The target is orotate phosphoribosyltransferase from Rhizobium, an enzyme of pyrimidine synthesis.

Target sequence: MAELIPAETEILAGLELGGIPLVTAISLEIGLPAAFVRKEAKTYGTCRAIEGQNVSGRRVTFIEDVITTGGAVKDAYHLALGEHAHILAVVCAIWRGDGAPTIQGLPELSVLPVYTKADLENAR

The starting design is a helical minibinder of 77 residues: SSDLERLVGFLLAQGASPELVEENLPEFASFSDEFLRRLMARVGSPELRARMAAGLEEFEREHGPRLEAELERRRRQ

Here is the predicted structure of the unmutated complex.
Amino acid sequence: MAELIPAETEILAGLELGGIPLVTAISLEIGLPAAFVRKEAKTYGTCRAIEGQNVSGRRVTFIEDVITTGGAVKDAYHLALGEHAHILAVVCAIWRGDGAPTIQGLPELSVLPVYTKADLENAR
Amino acid sequence: SSDLERLVGFLLAQGASPELVEENLPEFASFSDEFLRRLMARVGSPELRARMAAGLEEFEREHGPRLEAELERRRRQ
């Protein structure tokens, strides 16, 4: 998984829920700072949905466990843009969507899976 | 284990809220002792270790029973 992370990456941002433990482990392993994107902002709405290291002005790669529909990624993308982050890609352990790894409504974001749905079917 | 406690401290030192840490404790508690030890060996900075310790101390005051429950669950494995 770490080998898929763009070399320009300055901050890893794990997406709640599966991405939080994963980004933590990767951050410790490769030494990049971590941020944590909450599924929903509690008291602080659009201002504080991203915890951890400050992403403003930084090149960020999202870390996710499993992507099926990509709704969480799309939400995280717009939140990070609101914080002035430069989002390079999303790296995920498993792409379970249909067809090529892409986020519906967000084709400009690169999706870099370790395993695709086809890979899992071949492993049966 | 003390490595799980250090990991909690690391999350807080990175700027995670105590609520986010609490919500994810079961996932972190599922890491093997060997894996946690390997991860914690990556922490070399005395400054980072100090921030981790401070974060853990505050977390224990606010969420100590929850953390102890996860530590106890690990001991029963």

The site on the target combines a largely nonpolar helix face (I20, P21, T24, A25, L28), a strand carrying A34 and F36, and loops rich in charged and polar residues. All structures and effects on binding below are a prediction model's best guesses, not measurements. Each variant is compared with its parent, the best design so far.

## Variant 1

Q: Binder S17 hydrogen-bonds to target E51, L20 lies against target F36, R38 and E51, and F31 touches target P21. What do S17H, L20Y and F31Y do?

A: Predicted affinity rises, and this becomes the parent. H17 keeps the hydrogen bonds and reaches target T46 and R48, Y20 adds a hydrogen bond to target E16, and Y31 stays on P21. Polar rings plausibly suit these charged loops, though no replacement can be credited alone.

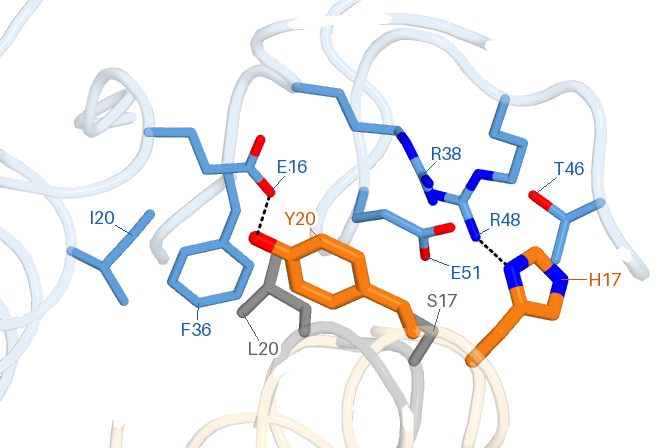
L20Y and S17H, with old side chains gray, new ones orange, and target residues including E16, R48 and E51 blue. Throughout, dashed lines are the polar contacts of just the one model drawn; only those that persist from model to model count as bonds in the text.

## Variant 2

Q: Binder A13 grazes target Q53, Y31 rests on target P21, and L39 covers target P21, T24 and A25. How do A13E, Y31K and L39S fare?

A: The calculation strongly disfavors them and finds no reliable placement for the binder. Stripping nonpolar cover from the target helix may be responsible.

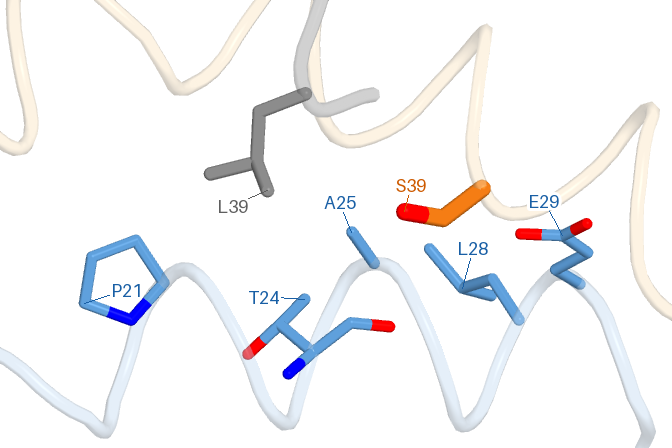
L39S overlaid on the parent's pose, near target P21, T24 and A25.

## Variant 3

Q: What about L7R, A16P and N24Q? Binder L7 touches target T24, A16 meets target F36, and N24 brushes target E16 and L17.

A: Predicted affinity falls sharply, and the binding mode becomes uncertain. Arginine may bring charge into a nonpolar contact, or proline may distort the binder's loop.

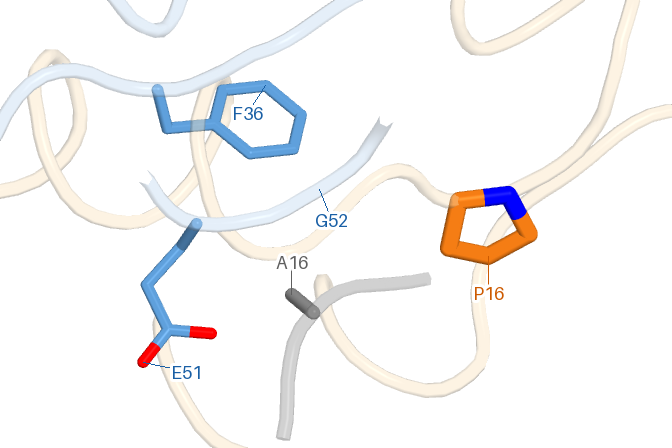
A16P overlaid on the parent's pose, near target F36, E51 and G52.

## Variant 4

Q: Binder loop residue R42 leans on target L28 and E29. Does R42Q matter?

A: Predicted affinity is about the same, so the parent stays. Glutamine touches the same residues, suggesting that the positive charge is dispensable.

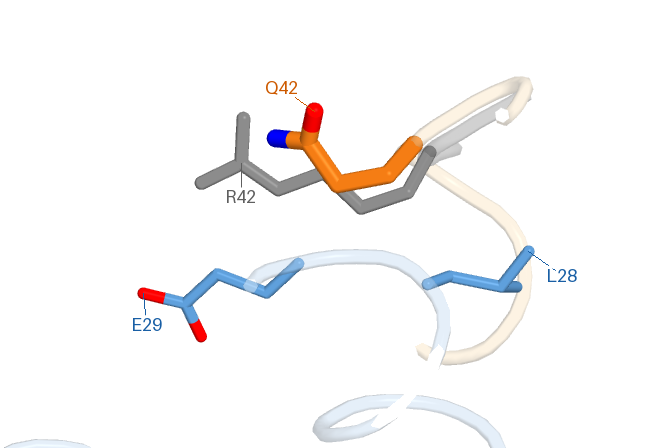
R42Q beside target L28 and E29.

## Variant 5

Q: What if R42Q comes with F35Q and E60R? Binder F35, in helix 3, touches target P21, while E60, in helix 4, has no lasting target contact.

A: The combination is expected to help and is carried forward. Q35 only grazes P21, Q42 keeps its neighbors, and R60 makes no lasting contact, so the contacts do not explain the gain.

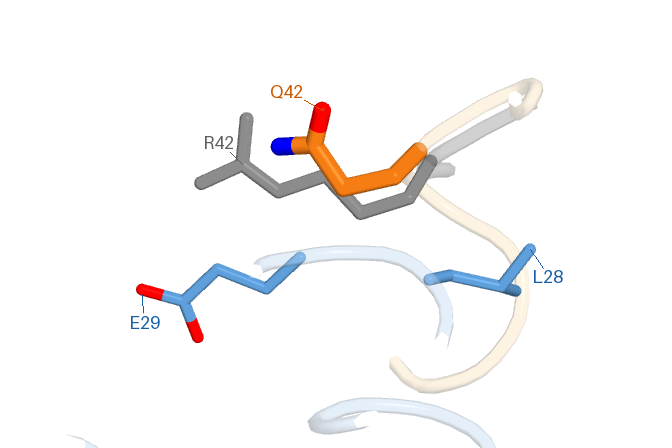
R42Q in this variant, with target L28 and E29.

## Variant 6

Q: Binder Q14 hydrogen-bonds to target A34 and Q53, Y20 bonds to target E16, and N24 skims target E16 and L17. What follows from Q14W, Y20E and N24K?

A: They are expected to reduce affinity greatly, and no convincing complex emerges. Tryptophan may crowd the target strand, and glutamate at 20 would face the target's acidic E16 and E51.

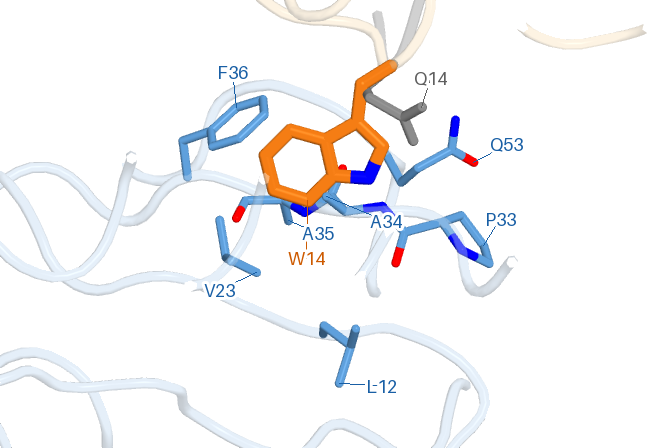
Q14W overlaid on the parent's pose, near target A34, F36 and Q53.

## Variant 7

Q: Binder E23, in helix 2, forms salt bridges with target R38 and K42. What does E23Y do?

A: The calculation favors it, making it the new parent. Y23 lies against target K42 and Y44, while binder Y31 gains a hydrogen bond to the backbone of target L17. Aromatic packing may be worth more here than salt bridges, which compete with water.

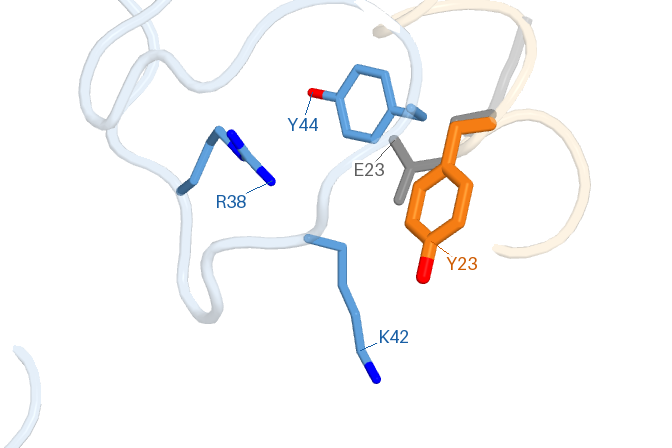
E23Y with target R38, K42 and Y44.

## Variant 8

Q: Binder N24, also in helix 2, makes only glancing contact with target E16 and L17. How does N24M fare?

A: Predicted affinity falls steeply, with no dependable docking. The light contacts do not explain this; perhaps the position needs a short polar side chain, which would also fit the variants carrying glutamine or lysine there.

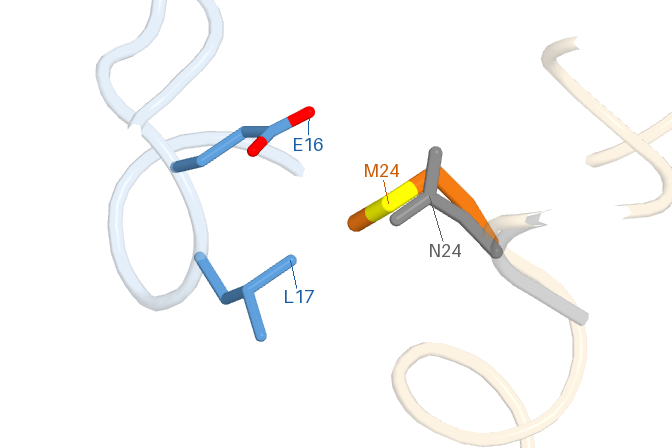
N24M overlaid on the parent's pose, near target E16 and L17.

## Variant 9

Q: Binder Y20 hydrogen-bonds to target E16, Y23 touches target K42 and Y44, and Y31 bonds to target L17. What happens with Y20F, Y23E and Y31F?

A: This set is expected to hurt considerably. The phenylalanines still pack but lose both hydrogen bonds, and E23 regains a salt bridge to target R38. Undoing variant 7 probably contributes, as may the missing hydroxyls.

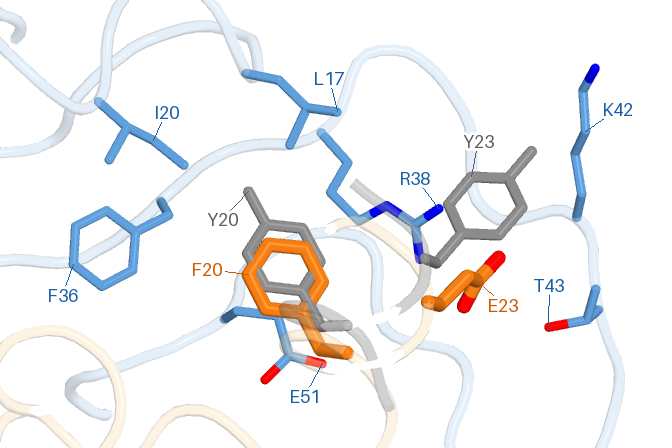
Y20F and Y23E near target L17, R38, K42 and E51.

## Variant 10

Q: Binder F10, in helix 1, nestles among target T24, S27, L28, A34 and F36. What is the effect of F10Y?

A: It is strongly disfavored by the calculation. Y10 hydrogen-bonds to target S27 but loses A34 and F36. The hydroxyl seems to pull the ring from a snug nonpolar fit.

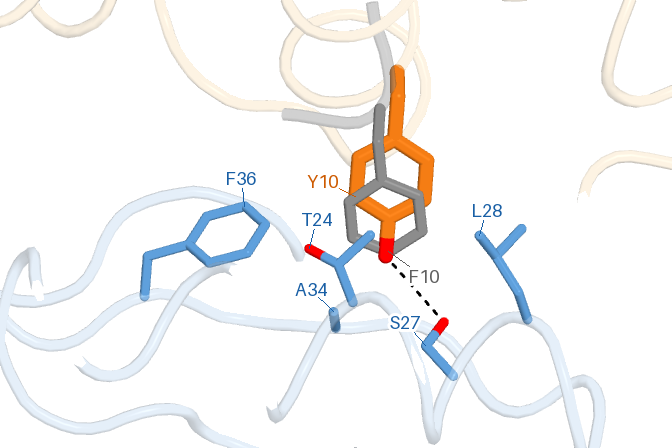
F10Y among target T24, S27, L28, A34 and F36.

## Variant 11

Q: Next along helix 1, binder L11 touches target F36. What does L11F bring?

A: Predicted affinity falls. F11 reaches target I20 as well as F36, but binder L7 leaves target T24 and binder Y31 loses its hydrogen bond. The larger ring may nudge the binder out of position.

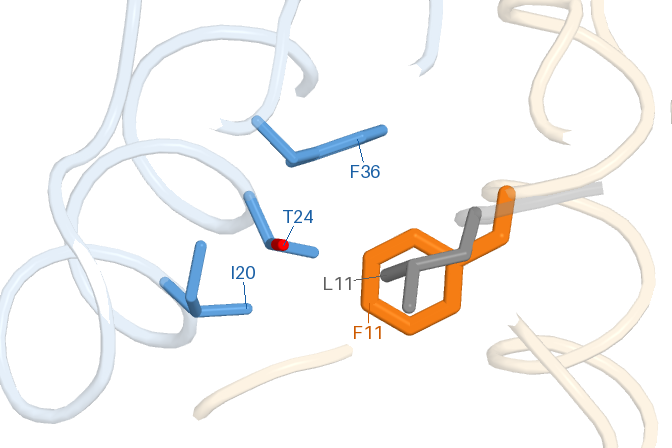
L11F with target I20, T24 and F36.

## Variant 12

Q: Binder Y20 and Y31 bond to target E16 and L17 respectively, and Q42 touches target A25, L28 and E29. What of Y20F, Y31F and Q42N?

A: Modelled affinity drops a long way. Both hydrogen bonds vanish, and the shorter N42 misses A25. Binder Y23 is retained this time, which points toward the hydroxyls, although Q42N may share the blame.

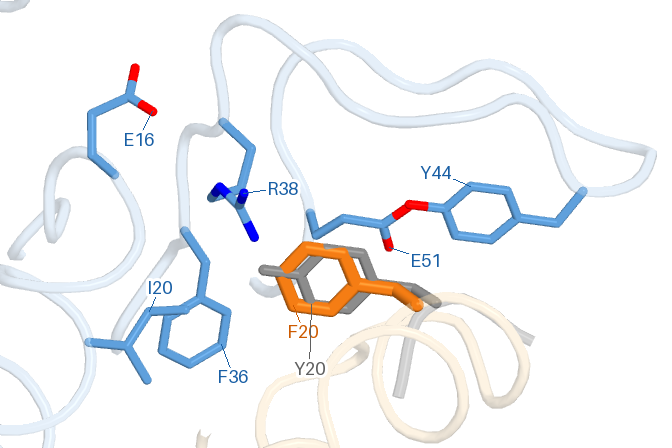
Y20F near target E16, F36, R38 and Y44.

## Variant 13

Q: Binder H17 touches target R48 and E51, Y20 sits among target E16, R38, Y44 and E51, and Q42 meets the target helix. How do H17S, Y20A and Q42N fare?

A: The calculation heavily disfavors them and cannot place the binder with confidence. Removing both rings probably leaves little to hold the target's loops.

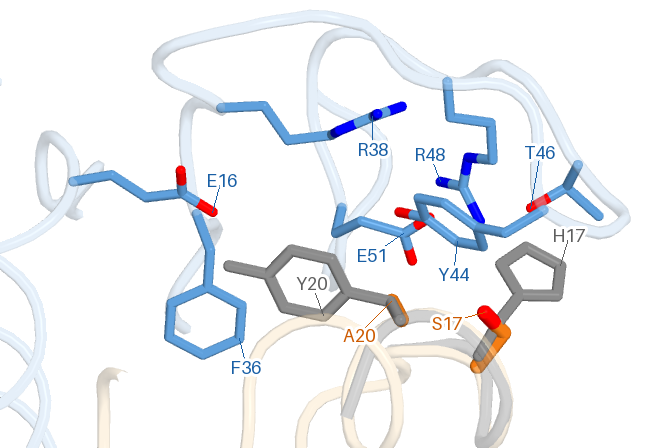
Y20A and H17S overlaid on the parent's pose, near target E16, R38, R48 and E51.

## Variant 14

Q: Starting from those same contacts, what if the replacements are H17S, Y20F and Q42N?

A: Predicted affinity again falls far below the parent's. S17 still bonds to target E51 but misses R48, F20 packs without bonding to target E16, and N42 keeps only target L28. Comparison with variant 13 suggests that a ring at 20 helps seat the binder.

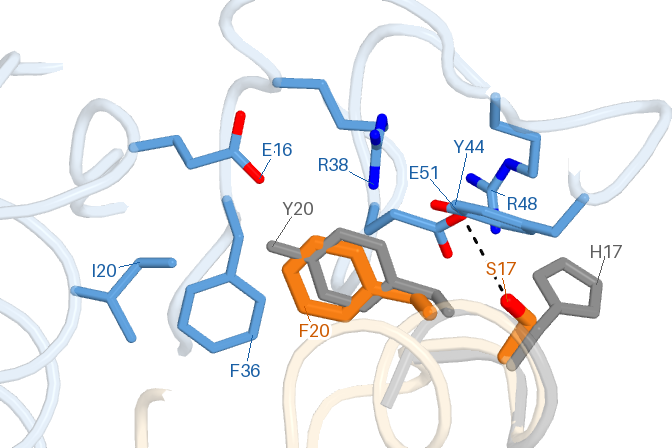
Y20F and H17S near target E16, R38, R48 and E51.

## Variant 15

Q: Binder Y23 rests on target K42 and Y44, Y31 on target L17 and P21, and Q35 grazes P21. What do Y23D, Y31P and Q35L do?

A: They are expected to reduce affinity substantially. D23 hydrogen-bonds to target Y44, but neither P31 nor L35 holds a lasting contact. Losing both tyrosines is the likely cost.

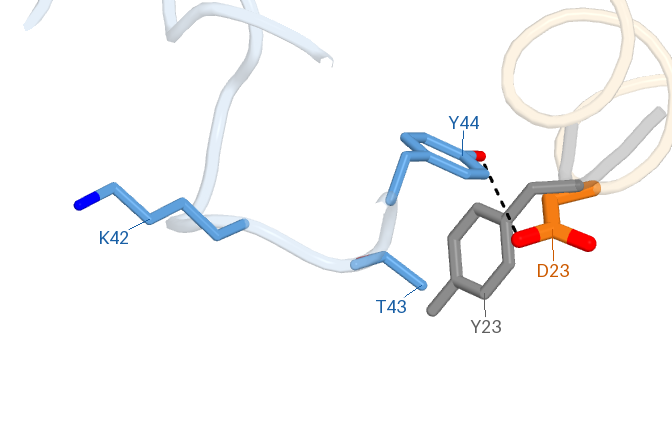
Y23D with target K42, T43 and Y44.

## Variant 16

Q: Binder A16 touches target F36, E19 touches target Y44, and Y20 bonds to target E16 beside R38. What comes of A16V, E19R and Y20R?

A: Computed affinity falls markedly, leaving no trustworthy arrangement. Valine may crowd F36, or the arginines may be repelled by target R38.

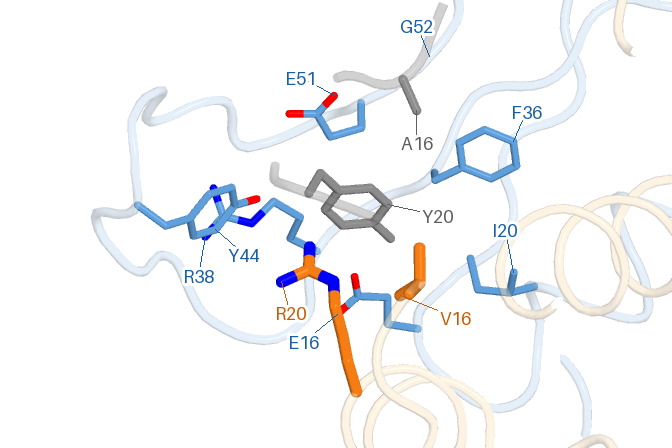
Y20R and A16V overlaid on the parent's pose, near target E16, F36 and R38.

## The best design

Variant 7 is the best overall, with predicted affinity far above the start. It carries S17H, L20Y, E23Y, F31Y, F35Q, R42Q and E60R.

Final sequence: SSDLERLVGFLLAQGAHPEYVEYNLPEFASYSDEQLRRLMAQVGSPELRARMAAGLEEFRREHGPRLEAELERRRRQ

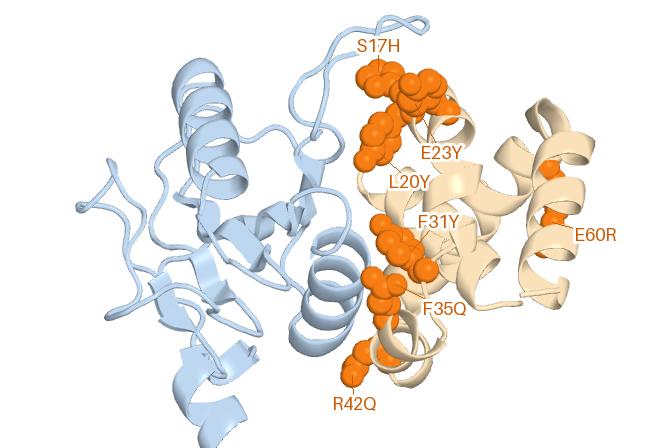
The final complex, with the target pale blue, the binder pale orange, and side chains changed from the start as orange spheres.

Against the target's helix and strand, the predictions favor closely fitting nonpolar side chains: phenylalanine at binder position 10 and leucine at 11, accompanied by L7, A16 and L39, with Q14 bonding to the target backbone. Against the loops, they favor polar rings: tyrosine at binder position 23 and, on evidence from combined replacements only, histidine at 17 and tyrosine at 20 and 31. Position 42 accepts arginine or glutamine.

The calculation disfavors a hydroxyl on the ring at binder position 10, a ring at 11, a longer side chain at 24, and combinations that remove Y20 or Y31. A new contact is not expected to help if it comes at the price of the surrounding fit.